The target is a bacterial DUF4411 family protein.

Target sequence: MKVATLVAQAQGMKTGAMEEFLKGADPWLIAKALTSGATVVTHEVRNLDAKRKFIIPNLCEQLNVPYMNTFELLHHLNARFVLP

Starting minibinder: MSIRTMILGGNIRVEERRQDSGNTTVLTITVTQDLSGNPKILLTQDALEQLLDLVTDEMIRQLERRGFELVSREYTKESDYVVKMRLVFRRKN

Backbone model:
Amino acid sequence: MKVATLVAQAQGMKTGAMEEFLKGADPWLIAKALTSGATVVTHEVRNLDAKRKFIIPNLCEQLNVPYMNTFELLHHLNARFVLP
Amino acid sequence: MSIRTMILGGNIRVEERRQDSGNTTVLTITVTQDLSGNPKILLTQDALEQLLDLVTDEMIRQLERRGFELVSREYTKESDYVVKMRLVFRRKN
């Protein structure tokens, strides 16, 4: 899987960051987006200097996977509330 | 008990169940976000929860103005595209 390979090749990360990231659901989500052409929605903020953990915007940029935050998604969905 | 269904734009459904017991009213509100018709959007768990919080924010404020107190909030992921939020409110009349 390209996501796991990219994570395994990363340098300078905190000990255990790779294992913590790979055990969660995020690698699967990014891989699914890459193969299906989907956009990933996350509210993590891009930080190219992040060493403590892998973050989704950084990986998405490395893999050319589009991403947006939840506010951008709400605008896209044109969501509104109506109570009965 | 009563159940109401609303369309909040896009693929969101809201169901309400009301139970009156003595001088207490309990509202159970289930919000279902279904993006299965839009496979081009995939949300992380944090993004799913934040989105549901954002779309229910005004509803929660309106209920609080009517005297309801939010006593629980739970998220249940049913699939990659479907998530539910269950809100329980209580009001003493």

Every structure and outcome here is a model's prediction, and none has been checked by experiment.

## Variant 1

We begin with E16->S/Y81->M. On the binder, E16 has no stable target contact, and Y81 only grazes the target's K32. Predicted binding is essentially unchanged, so the starting design remains the incumbent, our best so far. Neither new residue engages the target. The salt bridge from binder D80 to target K32 disappears, which suggests it is dispensable.

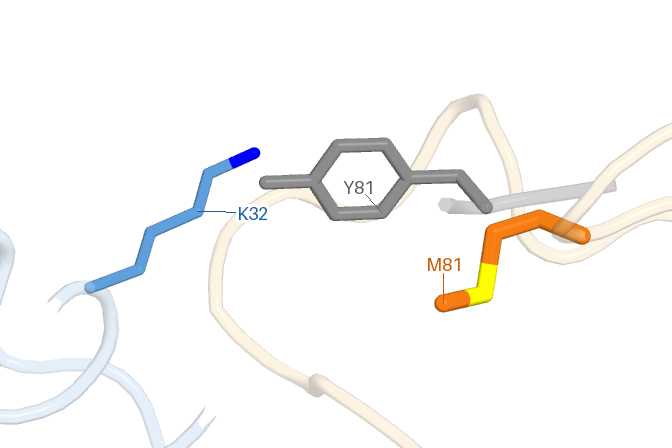
Y81->M near target K32, with the old side chain in gray, the new one in orange and target residues in blue. Each close-up shows one of several predicted models, with close polar atoms joined by dashes; only those that persist from model to model count as bonds in the text.

## Variant 2

V55->A/D57->E alters the binder's first helix, where V55 brushes target L74 and F81 and D57 makes no lasting contact. The pair is predicted to leave binding about level, and the incumbent stays. Neither replacement holds a contact, and there was probably little to lose.

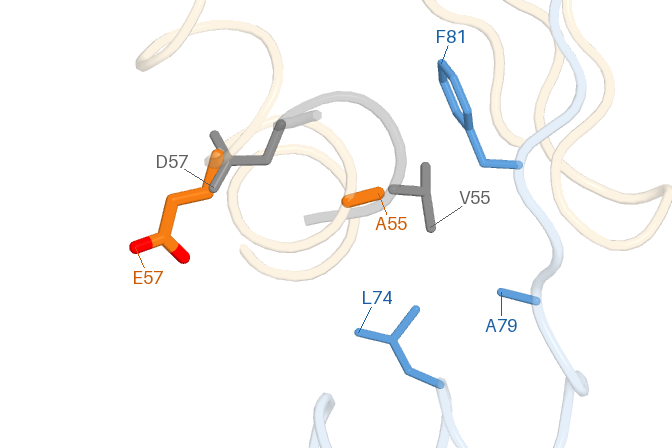
V55->A/D57->E with target L74, A79 and F81.

## Variant 3

L42->K/L43->R takes us to the binder's fourth strand. L42 lies against target L29, K32, A33 and A38, while its backbone hydrogen-bonds to T39 and V41. Binder L43 rests on target V41 and L73.

These swaps are predicted to diminish binding sharply, and we discard them. The model cannot place the binder reliably. A likely reason is that both put a charge on a largely nonpolar surface, where little compensates for shedding water.

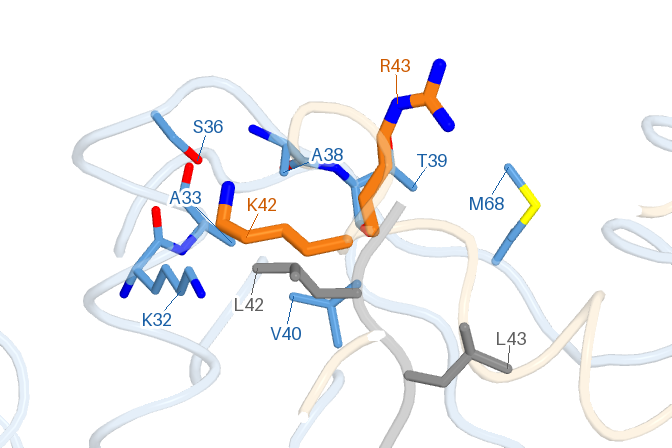
L42->K/L43->R laid onto the incumbent's pose, with target K32, A33, A38, T39 and nearby residues.

## Variant 4

Next is T44->F/A47->M/V55->M. Binder T44 nestles among target L29, T42 and I56 and hydrogen-bonds to the backbone of V41. Binder A47 also touches that valine, while V55 skims target L74 and F81.

The variant is predicted to diminish binding greatly and is dropped. No convincing complex forms. Bulk at 44 or 47 may pry apart the paired backbones, though we cannot separate the three swaps.

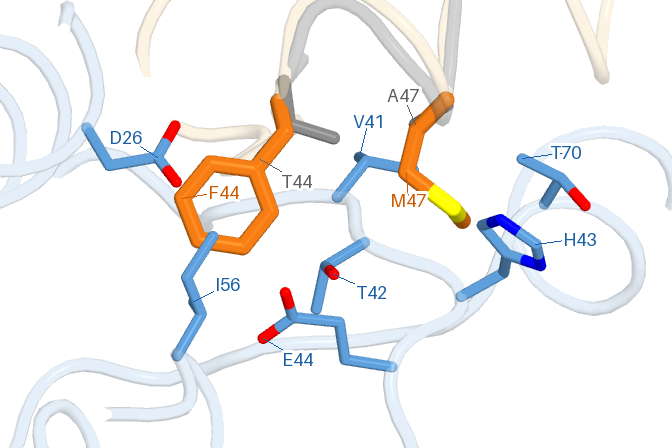
T44->F/A47->M on the incumbent's pose, with target V41, T42, I56 and their neighbors.

## Variant 5

In L51->T/Y81->F, the binder's L51 starts against target L73 and L74, and its Y81 just reaches target K32. Predicted binding hardly moves, and the incumbent holds. T51 keeps only L74, while the new phenylalanine has no steady partner. Apparently position 51 can manage with a smaller, more polar side chain.

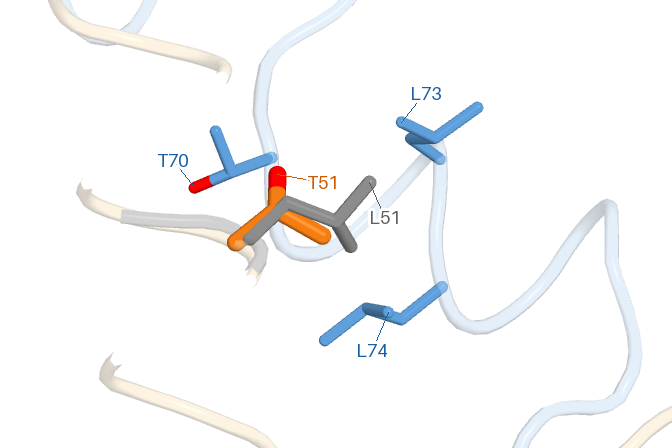
L51->T beside target T70, L73 and L74.

## Variant 6

Consider K40->E/Q50->H. Binder K40 hydrogen-bonds to the backbone of target S36 and pairs its own backbone with T39. Binder Q50 leans on target H43 and T70, hydrogen-bonding to the latter.

Together they are predicted to boost binding, and this becomes the incumbent. E40 keeps the backbone pairing and trades S36 for a hydrogen bond to target H76. H50 retains the glutamine's contacts and adds target F71, plausibly because its ring offers both a polar edge and a flat packing face. Binder L35 and I41 also gain target L77 and H76, respectively. Either swap could account for the benefit.

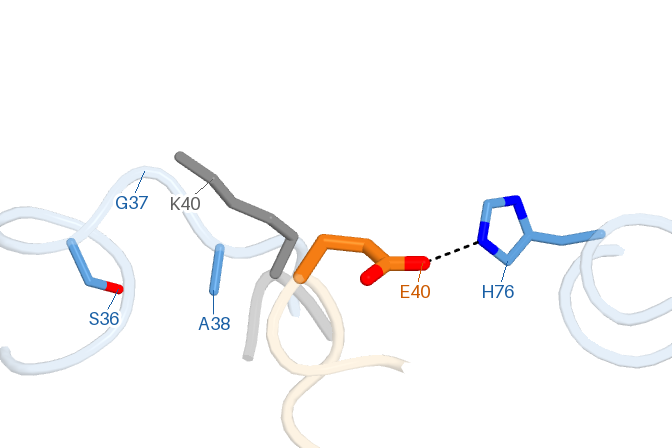
K40->E with target S36, G37, A38 and H76.

## Variant 7

L35->F/I41->L/V55->L exchanges three nonpolar binder residues. L35 touches target L77, I41 touches L73 and H76, and V55 now touches L74. The result is a predicted tie, so we keep the incumbent.

F35 stays on target L77, L41 keeps only L73, and L55 moves to F81. Binder E40 loses its bond to target H76, and binder L43 and L51 leave L73. This region seems to accept several packing arrangements.

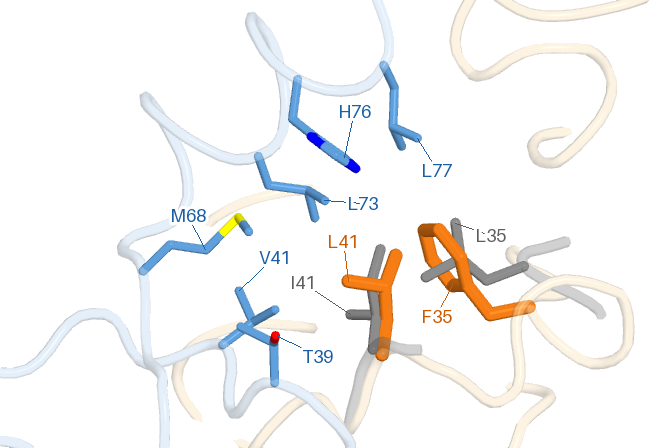
I41->L/L35->F with target L73, H76, L77 and surrounding residues.

## Variant 8

Now take P39->A/L54->F/Q62->I. Binder P39 grazes target A38, L54 spans target T70, F71 and L74, and Q62 sits against target L83. The combination is predicted to diminish binding and is set aside.

A39 and I62 keep the old contacts, but F54 reaches only L74, and the binder's contacts with target H76 and L77 fall away. A rigid ring may fit this helix surface less well than leucine, although losing the proline could matter too.

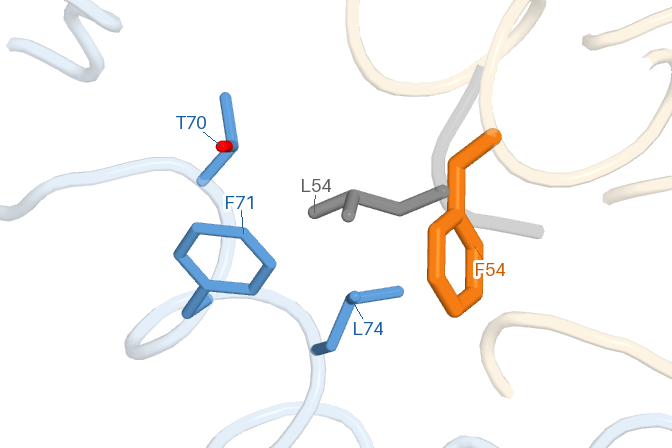
L54->F facing target T70, F71 and L74.

## Variant 9

I41->L/T44->M changes both ends of the binder's fourth strand. I41 contacts target L73 and H76, and T44 contacts target L29, T42, I56 and the backbone of V41.

This pair is predicted to diminish binding severely, leaving the incumbent in place. No dependable pose emerges. Since I41->L was tolerated in variant 7, suspicion falls on methionine, which is longer than threonine and lacks its hydroxyl.

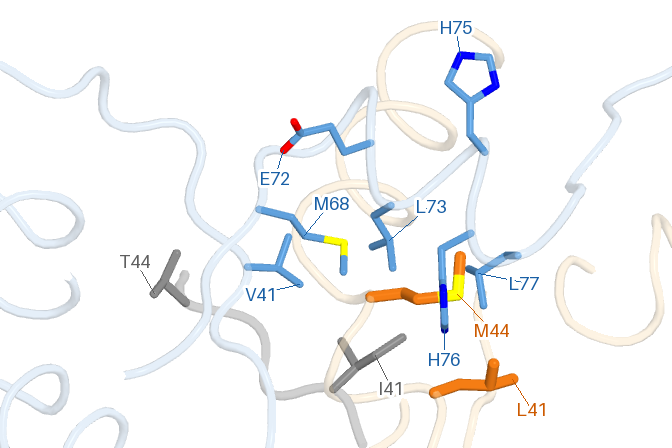
T44->M/I41->L laid onto the incumbent's pose, with target residues including V41, L73 and H76.

## Variant 10

With L42->V/T44->Y, we shorten the binder leucine covering target L29, K32, A33 and A38, and enlarge the threonine beside target V41, T42 and I56. The swaps are predicted to diminish binding heavily and are not kept. The binder's placement becomes uncertain. Every larger residue tried at 44 has accompanied such a loss, suggesting a cramped site.

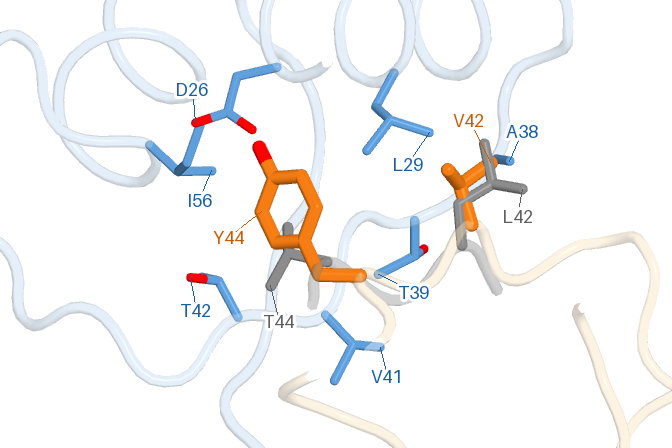
L42->V/T44->Y with target L29, A38, V41, I56 and nearby residues.

## Variant 11

D46->E/A47->K/D80->K rearranges the binder's charges. D46 touches target H43 near the like-charged E44, A47 sits on target V41 and T42, and D80 forms a salt bridge with target K32.

The set is predicted to diminish binding steeply, and the incumbent stands. With no trustworthy pose, we can only infer causes. K47 may be too long and charged for the alanine's space, and K80 could repel target K32.

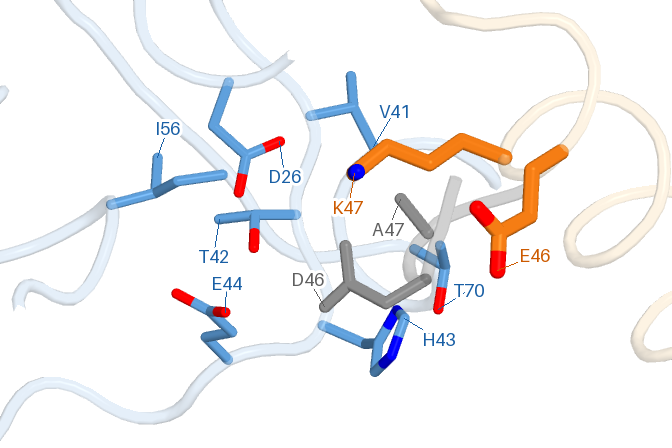
A47->K/D46->E with target V41, T42, H43, E44 and their neighbors.

## Variant 12

M6->Y/L42->V pairs binder M6, currently without a firm contact, with L42, which covers target L29, K32, A33 and A38. Binding is predicted to stay much the same, and the incumbent carries on.

Y6 finds no partner. V42 gives up the leucine's packing but preserves the backbone bonds to target T39 and V41. Strand pairing therefore seems to matter more here than side-chain reach, and T44->Y becomes the likelier cause of the loss in variant 10.

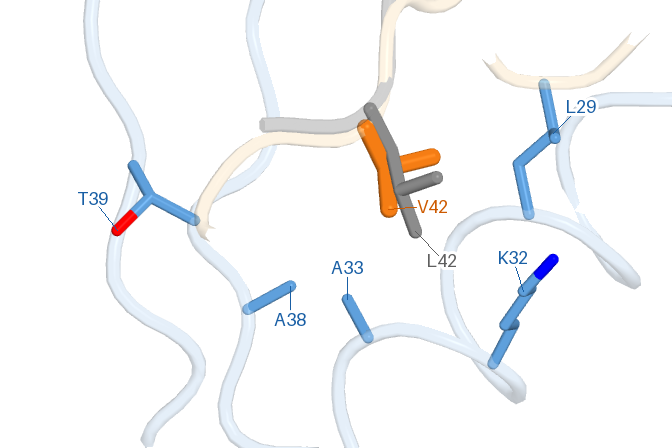
L42->V with target L29, K32, A33, A38 and T39.

## Variant 13

A47->S/L54->M/Q62->Y runs along the binder's first helix. A47 meets target V41 and T42, L54 meets T70, F71 and L74, and Q62 meets L83.

The trio is predicted to diminish binding, so we pass on it. The model settles on no reliable arrangement. Serine is small, so crowding at 47 is a weak explanation. Its polarity may be unwelcome, or the other swaps may be responsible.

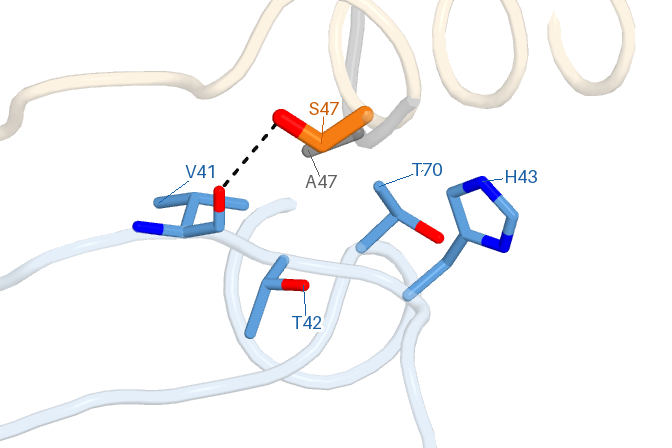
A47->S near target V41, T42, H43 and T70.

## Variant 14

F68->Y/S79->G changes the binder's fifth strand, where neither residue has a steady target contact. The pair is predicted to boost binding and gives us a new incumbent.

Y68 and G79 make no stable contacts either, but the pose shifts. Binder R4 gains target P84 and a hydrogen bond to the backbone of V82, and binder M6 gains target F81. The contacts with target H76 and L77 are lost. The effect is presumably indirect, and the contacts do not reveal how it arises.

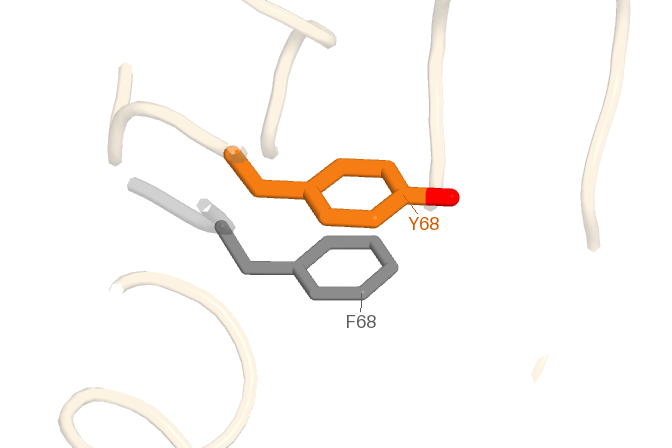
F68->Y with the old binder laid onto the new pose and no target residue close enough to draw.

## Variant 15

We turn to E40->R/L42->F. Binder E40 now only pairs its backbone with target T39. Binder L42 pairs with target T39 and V41 and covers L29, K32, A33 and A38.

This variant is predicted to diminish binding and goes no further. Both replacements retain those partners, and binder Y81 even gains a hydrogen bond to the backbone of target A25. Phenylalanine might be a tight fit, but the contacts do not explain the decline.

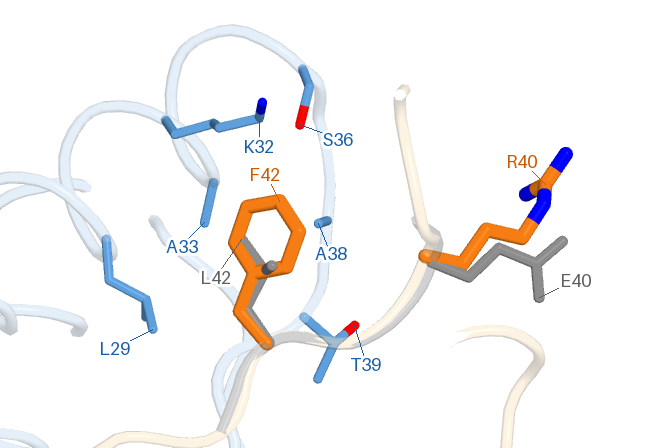
L42->F/E40->R with target L29, K32, A33, S36, A38 and T39.

## Variant 16

In E16->Q/E40->K/V82->H, binder E16 begins against target P84, E40 pairs with target T39, and the binder's V82 has no lasting contact. These swaps are predicted to boost binding, and the variant takes over as incumbent.

Q16 keeps P84 and adds a hydrogen bond to the backbone of target V82, perhaps because an amide can donate a bond where a carboxylate cannot. K40 preserves the pairing, and H82 has no steady partner. Binder R4 now bonds to the backbone of target L83, and L43 regains target L73, while D46 loses its bonds to target H43 and E44. No single swap can take the credit.

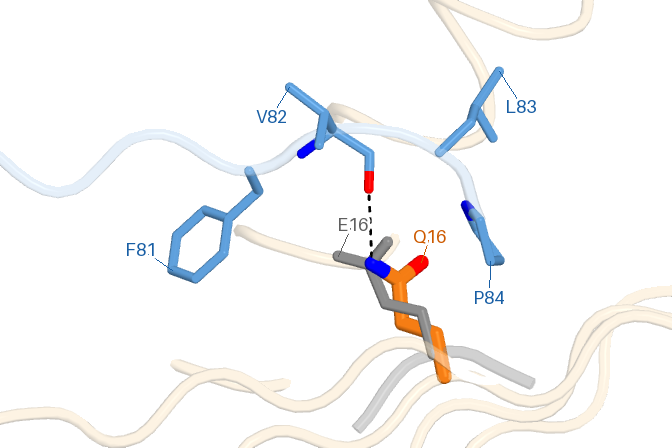
E16->Q beside target F81, V82, L83 and P84.

## Variant 17

K40->E/D46->Y/A47->L comes next. Binder K40 pairs with target T39, D46 only brushes target H43, and A47 rests on target V41 and T42. The changes are predicted to diminish binding substantially, and the incumbent remains.

E40 keeps its pairing, Y46 settles on H43, and L47 extends to target F71 and L74. Yet binder I41 and L43 both lose target L73, and R4 loses its bond to target L83. Earlier incumbents carried E40, so the bulkier helix residues are the likelier cause, perhaps wedging the partners apart.

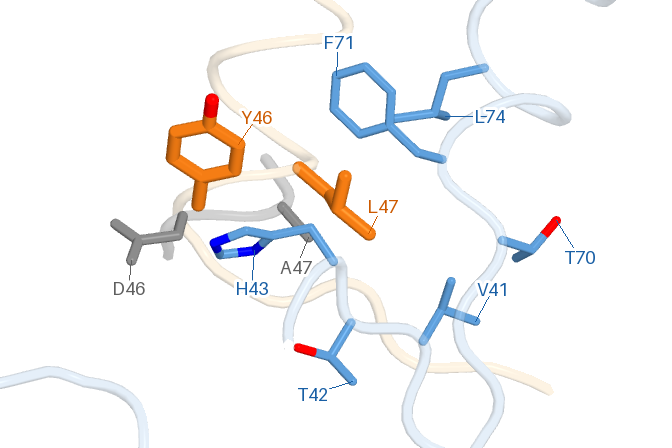
A47->L/D46->Y with target V41, T42, H43, T70, F71 and L74.

## Variant 18

Here we try R18->F/L43->V/L51->Y. Binder R18 touches target P84 and hydrogen-bonds to its backbone, L43 contacts target V41 and L73, and L51 contacts target L74 and F81.

The variant is predicted to diminish binding considerably and is left behind. F18 lies on L83 and P84 without the hydrogen bond, V43 reaches only V41, and Y51 trades F81 for L73. Binder S2 and R4 also release P84, and R4 loses its bond to L83. A loosened hold on the target's tail may explain the drop.

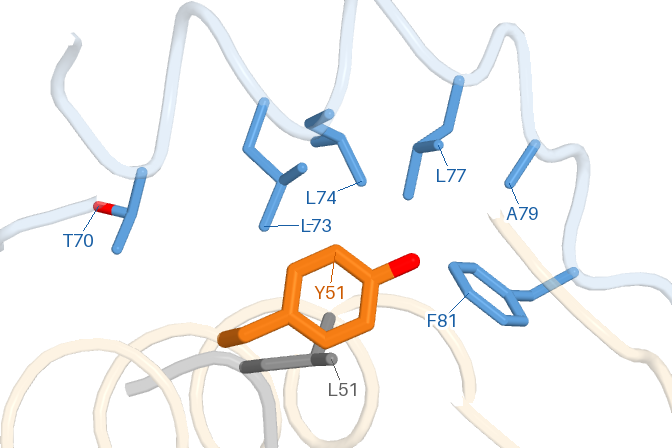
L51->Y with target L73, L74, F81 and nearby residues.

## Variant 19

M6->S/N11->S replaces binder M6, now resting on target F81, and N11, which has no stable contact. The pair is predicted to diminish binding strongly, so the incumbent stays.

S6 merely grazes target R80, and S11 has no partner. Binder S2 loses target P84, and R4 loses V82 and its bond to L83. Tyrosine was tolerated at 6 in the earlier pose, so the likely problem is serine's lack of nonpolar bulk, though N11->S may contribute.

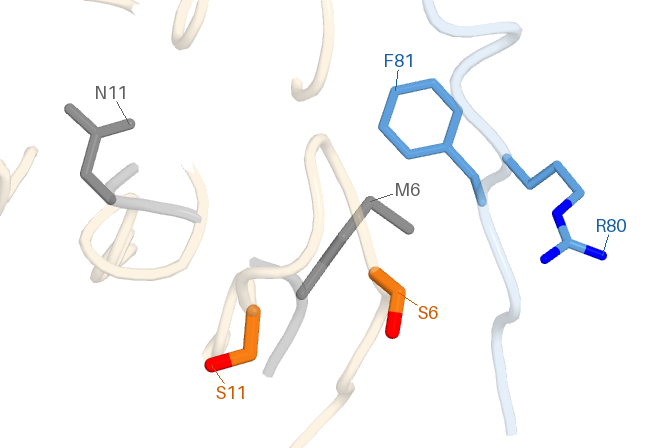
M6->S/N11->S with target R80 and F81.

## The resulting design

Variant 16 is the best overall, with a confidently modelled interface and much better predicted binding than the start. It carries E16->Q/Q50->H/F68->Y/S79->G/V82->H, with position 40 back to lysine.

Final sequence: MSIRTMILGGNIRVEQRRQDSGNTTVLTITVTQDLSGNPKILLTQDALEHLLDLVTDEMIRQLERRGYELVSREYTKEGDYHVKMRLVFRRKN

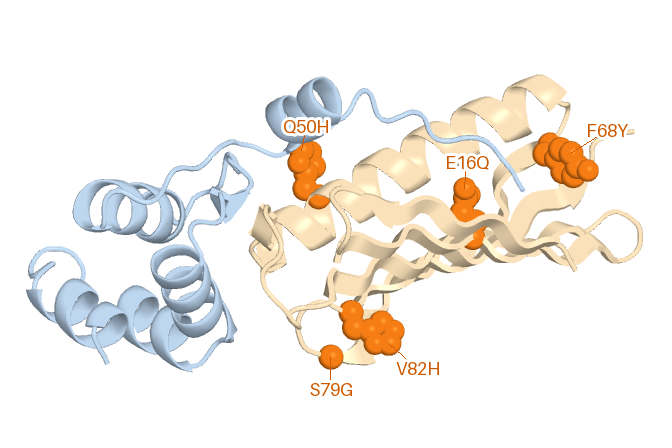
The whole final complex, with the target in pale blue, the binder in pale orange and side chains that differ from the start as orange spheres.

So what does this target want? First, the predictions favor binder positions 40 to 44 pairing their backbone with target T39 and V41. Leucine or valine serves at 42, and leucine at 43 reaches target V41 and L73. Keep the compact T44 and A47, since every variant replacing either loses ground, though always alongside other swaps.

Second, they favor a helix fitted to target H43, T70, F71 and L74, with a hydrogen-bonding residue such as histidine at binder position 50 and leucine at 54. Positions 51 and 55 tolerate modest changes.

Third, they favor enclosing the target's tail, from F81 to P84. Binder M6, L8 and M59 supply nonpolar packing, while R4, Q16, R18 and Q62 hydrogen-bond to its backbone.

The predictions argue against charging 42 and 43 together, adding bulk at 44 or 47, and removing the tail's packing partners or hydrogen-bond donors.